The target is a bacterial stress-response A/B barrel domain protein, or possibly one domain of it. The site spans a helix, the loop and strand that follow it, and a lysine on another helix.

Target sequence: MTHNVFFWLKDNQNIKLFESEAIKLTLIDSVDRGTLGKTALTPEREVTDKSFTYHLSLSFSNIDAHNAYQDDSIHKDFVSKCKDMWERVIVYDTEDII

Starting nanobody sequence: QWQLVESGGGLVQAGGSLRLSCTASGFIFSLNIIGWYRQTAGNEREWVALILPNGRAIYADSVKGRFTISRDNAKNTVYLQMNSLKPEDTAVYYCTAYDMRPGRPKQQYWGQGTPVTVSS

This is the structural model for those sequences.
């Protein structure tokens, strides 16, 4: 399964700190693979939303691995340090068909 | 096979400096996240410093401003320069690498560790 998180950061935030703390999430043991990215320079289209600041993408072997990630002290530390930096967050969890 | 070999540990007085080295073989060094963890007796390994493929360094709060991580891709070597050492920095230091290649699960590899003792 893939856990996709989109962050909208407030203005004038310490983006280096956010990036450093978010990168540590990709290294949590229960995460199979993770990336941290920002809006790409693709053409603007009606269906394109470029308003987000960061995209965190994490893959897990199963739901138990996802739950272990949520309970990990690194994840709790990230929330504690960074939750006041964003004004909006949206999560899209997906199960692979292929 | 992936191999990580640490060196440079030893005994040093508080306020002193040490430079640790980690030489890697058997993988594409420049594409990996590489770094250092440490372990004190009776505790879990704790994160110290990481260096990204682009050279960006990330540090634990307890070592910021005192430790510097760098990489030499030509030598497949990562360095940890440890300055202003404190007795609480006493630990076994482990080099680690994360294999982050696309289309594969993340894998983590460890060296055998190098002991560092900081005397008061």
């Amino acid at each position: 399964m893939t856990h996709n998180v989109f962050f909208w950061l407030k203005d004038n935030q310490n983006i280096k700190l956010f990036e450093s703390e978010a990168i540590k999430l990709t290294l949590i043991d229960s995460v199979d693979r993770g990336t941290l990215g920002k809006t790409a320079l693709t053409p603007e289209r009606e269906v394109t939303d470029k308003s987000f600041t960061y995209h965190l993408s994490l893959s897990f072997s199963n739901i138990d691995a996802h739950n272990a990630y949520q309970d990990d002290s690194i994840h709790k530390d990230f929330v504690s340090k960074c939750k006041d930096m964003w004004e909006r967050v949206i999560v899209y969890d997906t199960e692979d068909i292929i | 096979q992936w191999q990580l070999v640490e060196s440079g540990g030893g005994l040093v007085q508080a306020g002193g400096s040490l430079r640790l080295s980690c030489t890697a073989s058997g993988f594409i060094f420049s594409l990996n996240i590489i770094g250092w963890y440490r372990q004190t007796a009776g505790n879990e390994r704790e994160w110290v410093a990481l260096i990204l493929p682009n050279g960006r360094a990330i540090y634990a709060d307890s070592v910021k401003g005192r430790f510097t991580i760098s990489r030499d891709n030509a030598k497949n070597t990562v360095y940890l320069q440890m300055n202003s050492l404190k007795p609480e920095d006493t630990a076994v230091y482990y080099c680690t690498a994360y294999d982050m290649r696309p289309g594969r699960p993340k894998q983590q590899y460890w060296g055998q560790g190098t002991p560092v003792t900081v005397s008061s």

Residues are numbered sequentially along each chain, not by an antibody scheme. Every structure and every change in binding here is computed, with nothing measured. Each candidate mutates the running best, initially the starting nanobody, and its mutations carry forward only if it takes that place.

In CDR3, Tyr98 rests on target Leu27, while Arg104 and Pro105 graze the target's Asp32–Arg33 strand. What do Tyr98His, Arg104Gly and Pro105Gly do?

Prediction: Predicted affinity falls sharply, and no reliable complex emerges. Histidine may cover the leucine less well, and two glycines may loosen the loop.

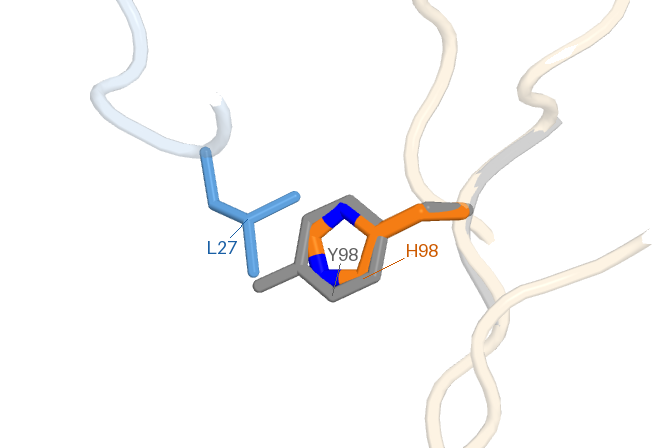
Tyr98His is overlaid on the earlier pose, with the old side chain gray, the new one orange and target Leu27 blue. Throughout, dashed lines are the polar contacts of just the one model drawn; the text goes by what most predictions agree on, which may be fewer bonds.

Leu50 in CDR2 brushes target Leu27, and Arg101 in CDR3 has no lasting contact. What follows from Leu50Phe and Arg101Glu?

Prediction: The calculation strongly disfavors the pair, leaving the nanobody's placement uncertain. Crowding by the ring or the charge reversal could be responsible.

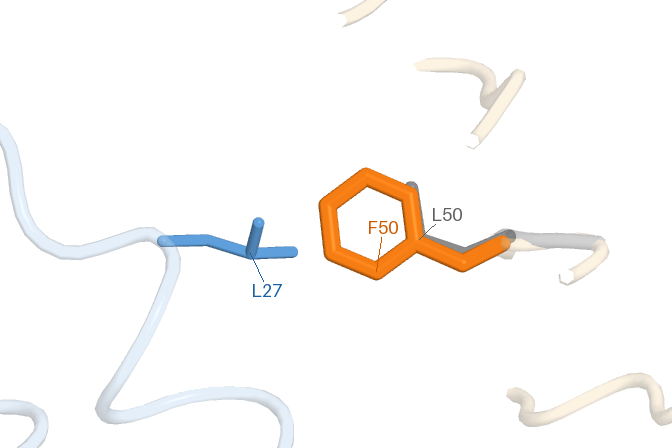
Leu50Phe is overlaid on the earlier pose beside target Leu27.

Arg56 in CDR2 forms a salt bridge with target Glu19 and hydrogen bonds to Ser20 and the Lys16 backbone, close to that lysine's positive charge. Asn32 in CDR1 has no steady partner. What about Asn32Leu with Arg56Met?

Prediction: Predicted affinity rises, making this the running best. Met56 lies against target Glu19, Ser20 and Ile23, binder Ile33 picks up target Leu27, and Leu32 makes no stable contact. Packing along the helix without charge repulsion may outweigh the lost polar bonds, though neither mutation is tested alone.

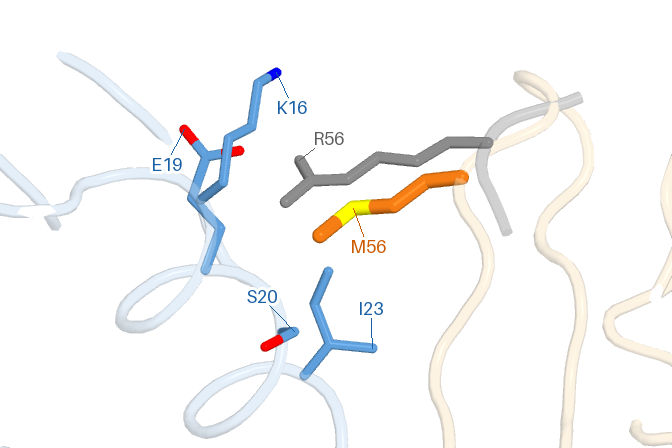
Arg56Met appears with target Lys16, Glu19, Ser20 and Ile23.

Binder Arg104 only skims target Arg33, as Pro105 does target Asp32. How do Arg104Gln and Pro105Asn fare?

Prediction: They are predicted to improve binding and join the running best. Gln104 makes a backbone hydrogen bond with target Arg33, while Asn105 hydrogen bonds to that arginine and sits against Asp32. Binder Ile33 loses its Leu27 contact. Neutral polar residues plausibly suit this strand better, removing a positive charge near Arg33 and supplying donors that proline lacks.

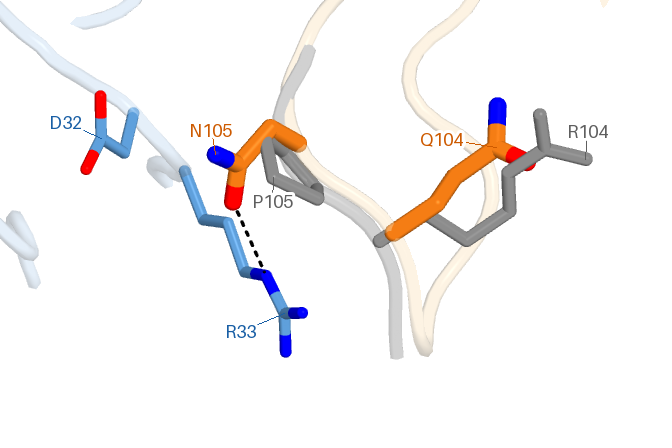
Pro105Asn and Arg104Gln appear with target Asp32 and Arg33.

Met56 covers target Glu19, Ser20 and Ile23, and its CDR2 neighbor Ile58 meets Ser20, Ile23 and Lys24 on the same helix. What happens with Met56Arg and Ile58His?

Prediction: This candidate is predicted to impair binding severely and has no dependable pose. Two more polar side chains probably weaken the packing around target Ile23.

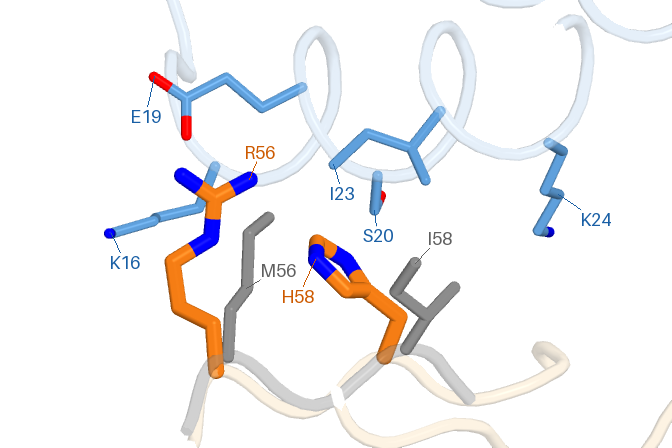
Met56Arg and Ile58His are overlaid on the earlier pose near target Glu19, Ser20, Ile23 and Lys24.

Gly103 in CDR3 lightly touches target Arg33, with which Gln104 makes its backbone hydrogen bond. What do Gly103His and Gln104Ala bring?

Prediction: Predicted affinity drops steeply, and the complex is poorly defined. The loop may need glycine's small size and flexibility, glutamine's side chain, or both.

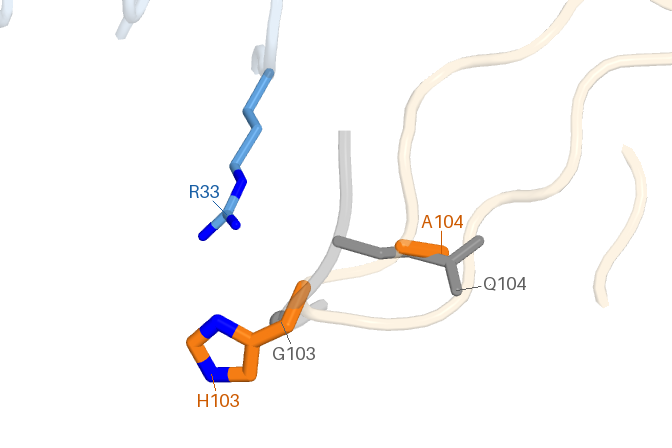
Gly103His and Gln104Ala are overlaid on the earlier pose beside target Arg33.

Binder Met56 and Ile58 share target Ser20 and Ile23, while Tyr98 leans on target Leu27. How do Met56Ile, Ile58Asp and Tyr98Val compare?

Prediction: The trio is heavily disfavored by the calculation, with no trustworthy placement. Aspartate beside a nonpolar patch is likely costly, and valine has far less reach than tyrosine.

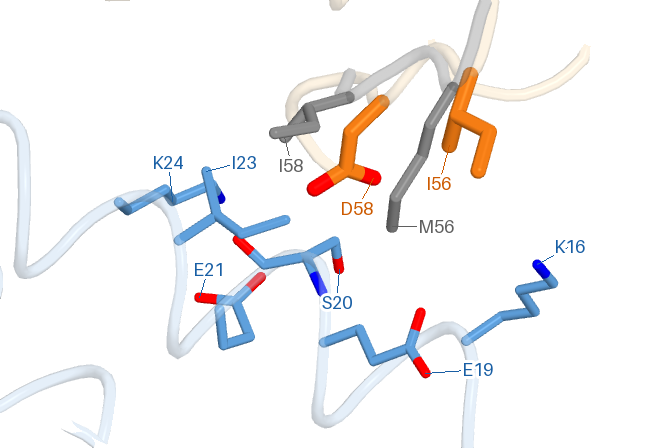
Met56Ile and Ile58Asp are overlaid on the earlier pose near target Glu19, Ser20, Ile23 and Lys24.

Binder Arg101 still has no regular partner, and Gln104 has its backbone bond with target Arg33. What comes of Arg101Ala and Gln104Leu?

Prediction: They are predicted to diminish binding greatly. Ala101 remains unengaged, and Leu104 merely grazes target Asp32 and Arg33. The lost hydrogen bond may explain this, although Arg101 could matter indirectly.

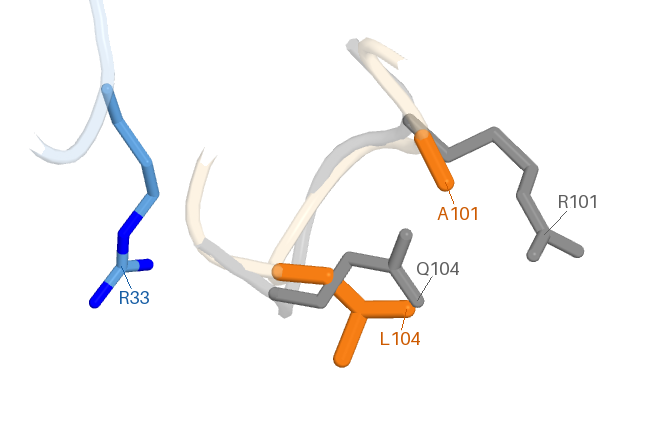
Gln104Leu and Arg101Ala appear with target Arg33.

Ala57 in CDR2 makes no steady contact, while Gln104 and Asn105 both bond to target Arg33. What if Ala57Thr accompanies the reversions Gln104Arg and Asn105Pro?

Prediction: Predicted affinity falls. Pro105 rests on target Asp32, Arg104 only brushes the strand, and Thr57 finds no partner. Losing both bonds to Arg33 is the likely cause.

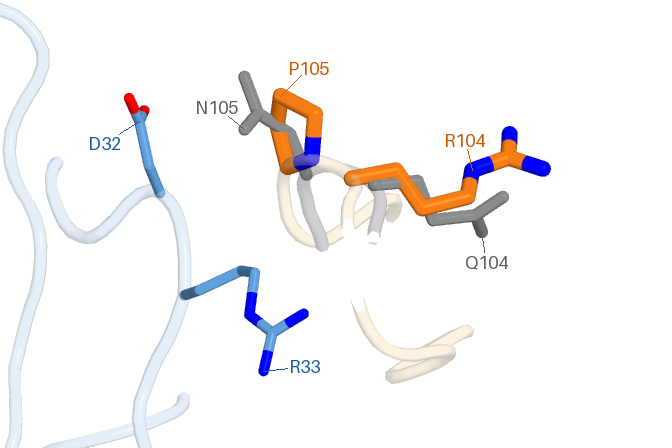
Asn105Pro and Gln104Arg appear with target Asp32 and Arg33.

Neither Leu31 nor Ile34 in CDR1 consistently touches the target. What do Leu31Ile and Ile34Met do?

Prediction: The calculation favors this candidate, which becomes the running best. Neither new residue engages the target, but binder Leu50 now settles on target Leu27, and Met100 on target Thr26. An indirect shift of the loops is possible, though the contacts do not show how.

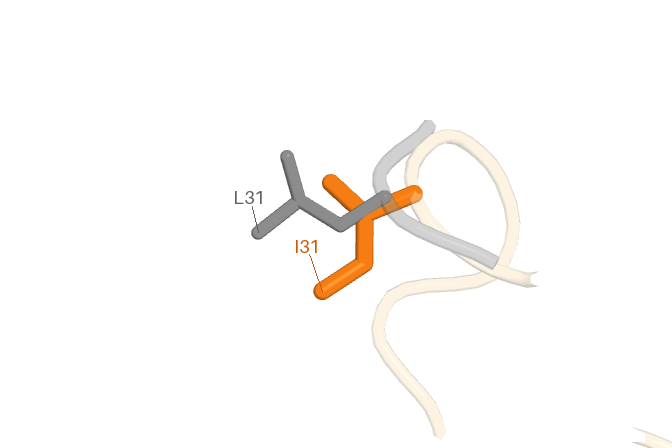
Leu31Ile is shown with no target residue near enough to draw.

Binder Ile58 contacts target Ser20 and Ile23. Lys106 in CDR3 lies across target Leu27 and Val31, hydrogen bonds to the Ile28 and Val31 backbones, and pairs backbone to backbone with Asp32. What about Ile58Asn and Lys106Phe?

Prediction: Predicted affinity plunges, and no credible pose remains. Phenylalanine's ring cannot replace lysine as a hydrogen bond donor, and asparagine probably packs less well on the helix.

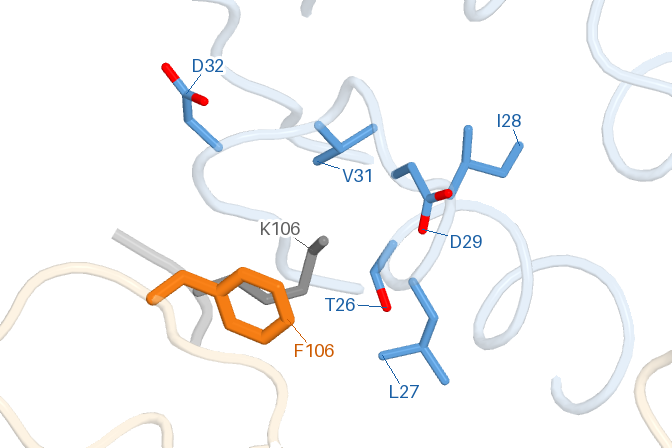
Lys106Phe is overlaid on the earlier pose near target Leu27, Ile28, Val31 and Asp32.

Binder Leu50 and Met100 both press on target Leu27, with Met100 also reaching Thr26. How do Leu50Asn and Met100Leu fare?

Prediction: They are predicted to impair binding badly, leaving the interface unresolved. Asparagine may be too polar here, and branched leucine may not fit where flexible methionine does.

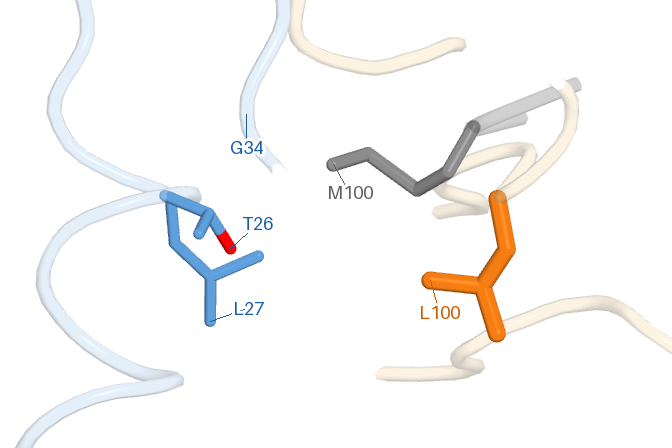
Met100Leu appears with target Thr26, Leu27 and Gly34.

Binder Ala57 and Gln107 have no stable partners, and Gln108 in CDR3 just reaches target Asp29. What follows from Ala57Thr, Gln107Lys and Gln108Lys?

Prediction: The set is predicted to boost binding, and all three enter the running best. Lys108 forms a salt bridge with Asp29 in the target loop, while Thr57 and Lys107 stay unengaged. That charge pair is a plausible reason, but no candidate isolates it.

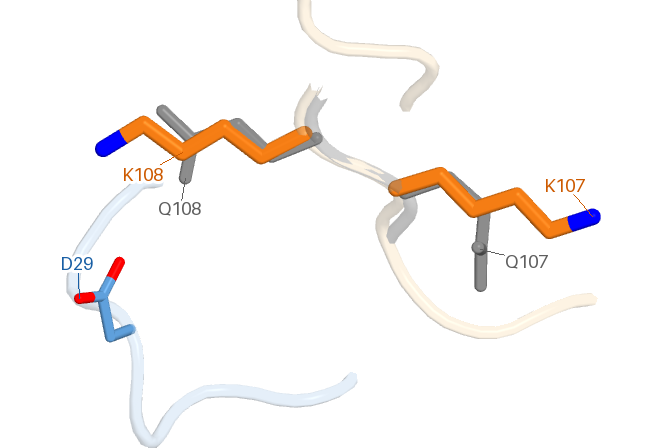
Gln108Lys and Gln107Lys appear with target Asp29.

Binder Met100 covers target Thr26 and Leu27, and Gln104 keeps its backbone bond with target Arg33. What do Met100Gln and Gln104Ala bring?

Prediction: The calculation strongly disfavors them and cannot place the nanobody reliably. An amide may suit Leu27 poorly, and alanine may alter the loop beside the strand.

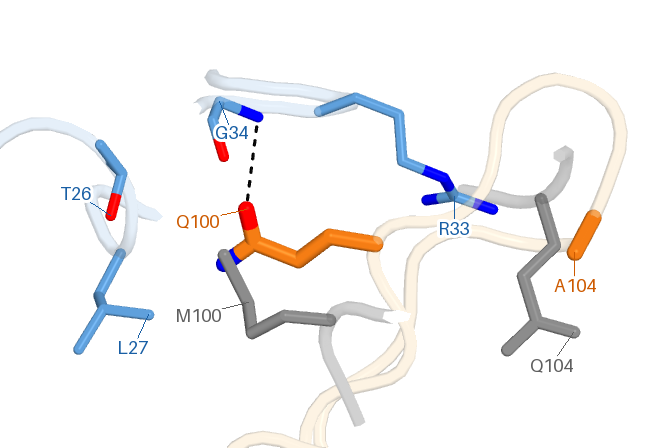
Met100Gln and Gln104Ala appear with target Thr26, Leu27, Arg33 and Gly34.

Binder Ile58 sits against target Ser20 and Ile23, and Tyr98 against target Leu27. What happens with Ile58Trp and Tyr98Ile?

Prediction: Predicted affinity falls a long way, with no convincing complex. Both replacements are hydrophobic, suggesting that size and shape matter too.

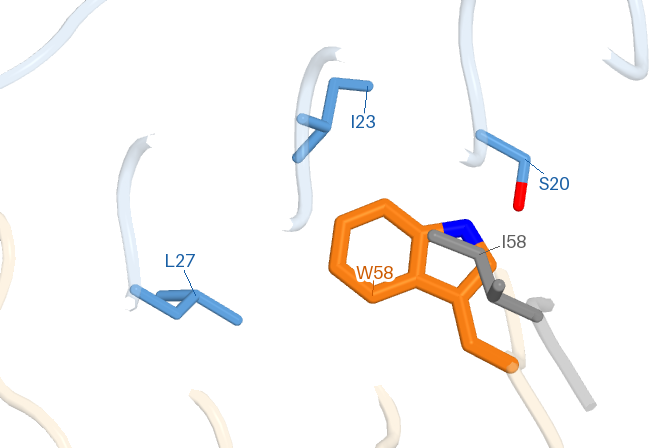
Ile58Trp appears with target Ser20, Ile23 and Leu27.

Binder Gln104 bonds with target Arg33, while Lys106 engages target Leu27, Ile28, Val31 and Asp32. How do Gln104Tyr and Lys106Val compare?

Prediction: They are predicted to diminish binding drastically, and the pose becomes uncertain. Valine lacks lysine's reach and amino group, which probably matters, though the bulky tyrosine may contribute.

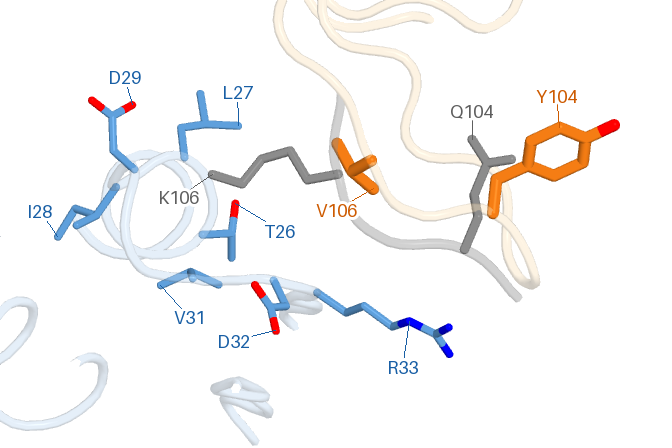
Lys106Val and Gln104Tyr are overlaid on the earlier pose near target Leu27, Ile28, Val31, Asp32 and Arg33.

Binder Met56 lies along target Glu19, Ser20 and Ile23, and Tyr98 still meets target Leu27. What comes of Met56Gln and Tyr98Asn?

Prediction: This candidate is sharply disfavored by the calculation and has no well-defined placement. Polar amides likely weaken both nonpolar contacts with the helix.

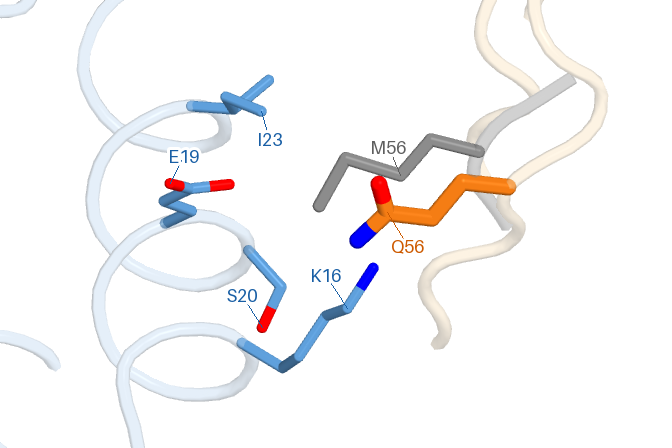
Met56Gln appears with target Lys16, Glu19, Ser20 and Ile23.

The overall best carries Leu31Ile, Asn32Leu, Ile34Met, Arg56Met, Ala57Thr, Arg104Gln, Pro105Asn, Gln107Lys and Gln108Lys. Its interface is confidently modelled, and its predicted binding is far better than the starting nanobody's.

Final sequence: QWQLVESGGGLVQAGGSLRLSCTASGFIFSILIMGWYRQTAGNEREWVALILPNGMTIYADSVKGRFTISRDNAKNTVYLQMNSLKPEDTAVYYCTAYDMRPGQNKKKYWGQGTPVTVSS

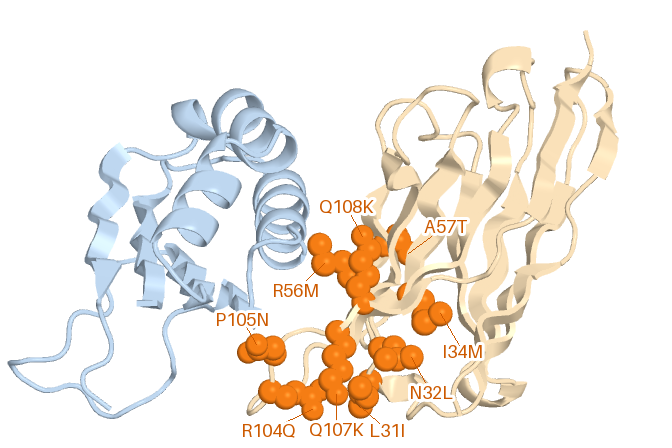
The whole final complex shows the target in pale blue and the binder in pale orange, with mutated side chains as orange spheres.

What, then, does this target want? Along its helix, the predictions favor well-fitted hydrophobic side chains: binder Leu52, Met56 and Ile58 around target Ile23, and binder Leu50, Tyr98 and Met100 around target Leu27. Along its loop and strand they favor polar partners, with binder Lys106 bonding to the target backbone, Gln104 and Asn105 to target Arg33, and Lys108 pairing with target Asp29. In the framework, Trp47 rests on target Lys24 and Asp61 pairs with target Lys81, though neither is varied.

The predictions disfavor candidates that put polar or differently shaped residues into those hydrophobic patches, replace Lys106, or disturb the binder's loop from Arg101 to Asn105. Because every candidate combines mutations, these preferences are firmer for groups of positions than for any single residue.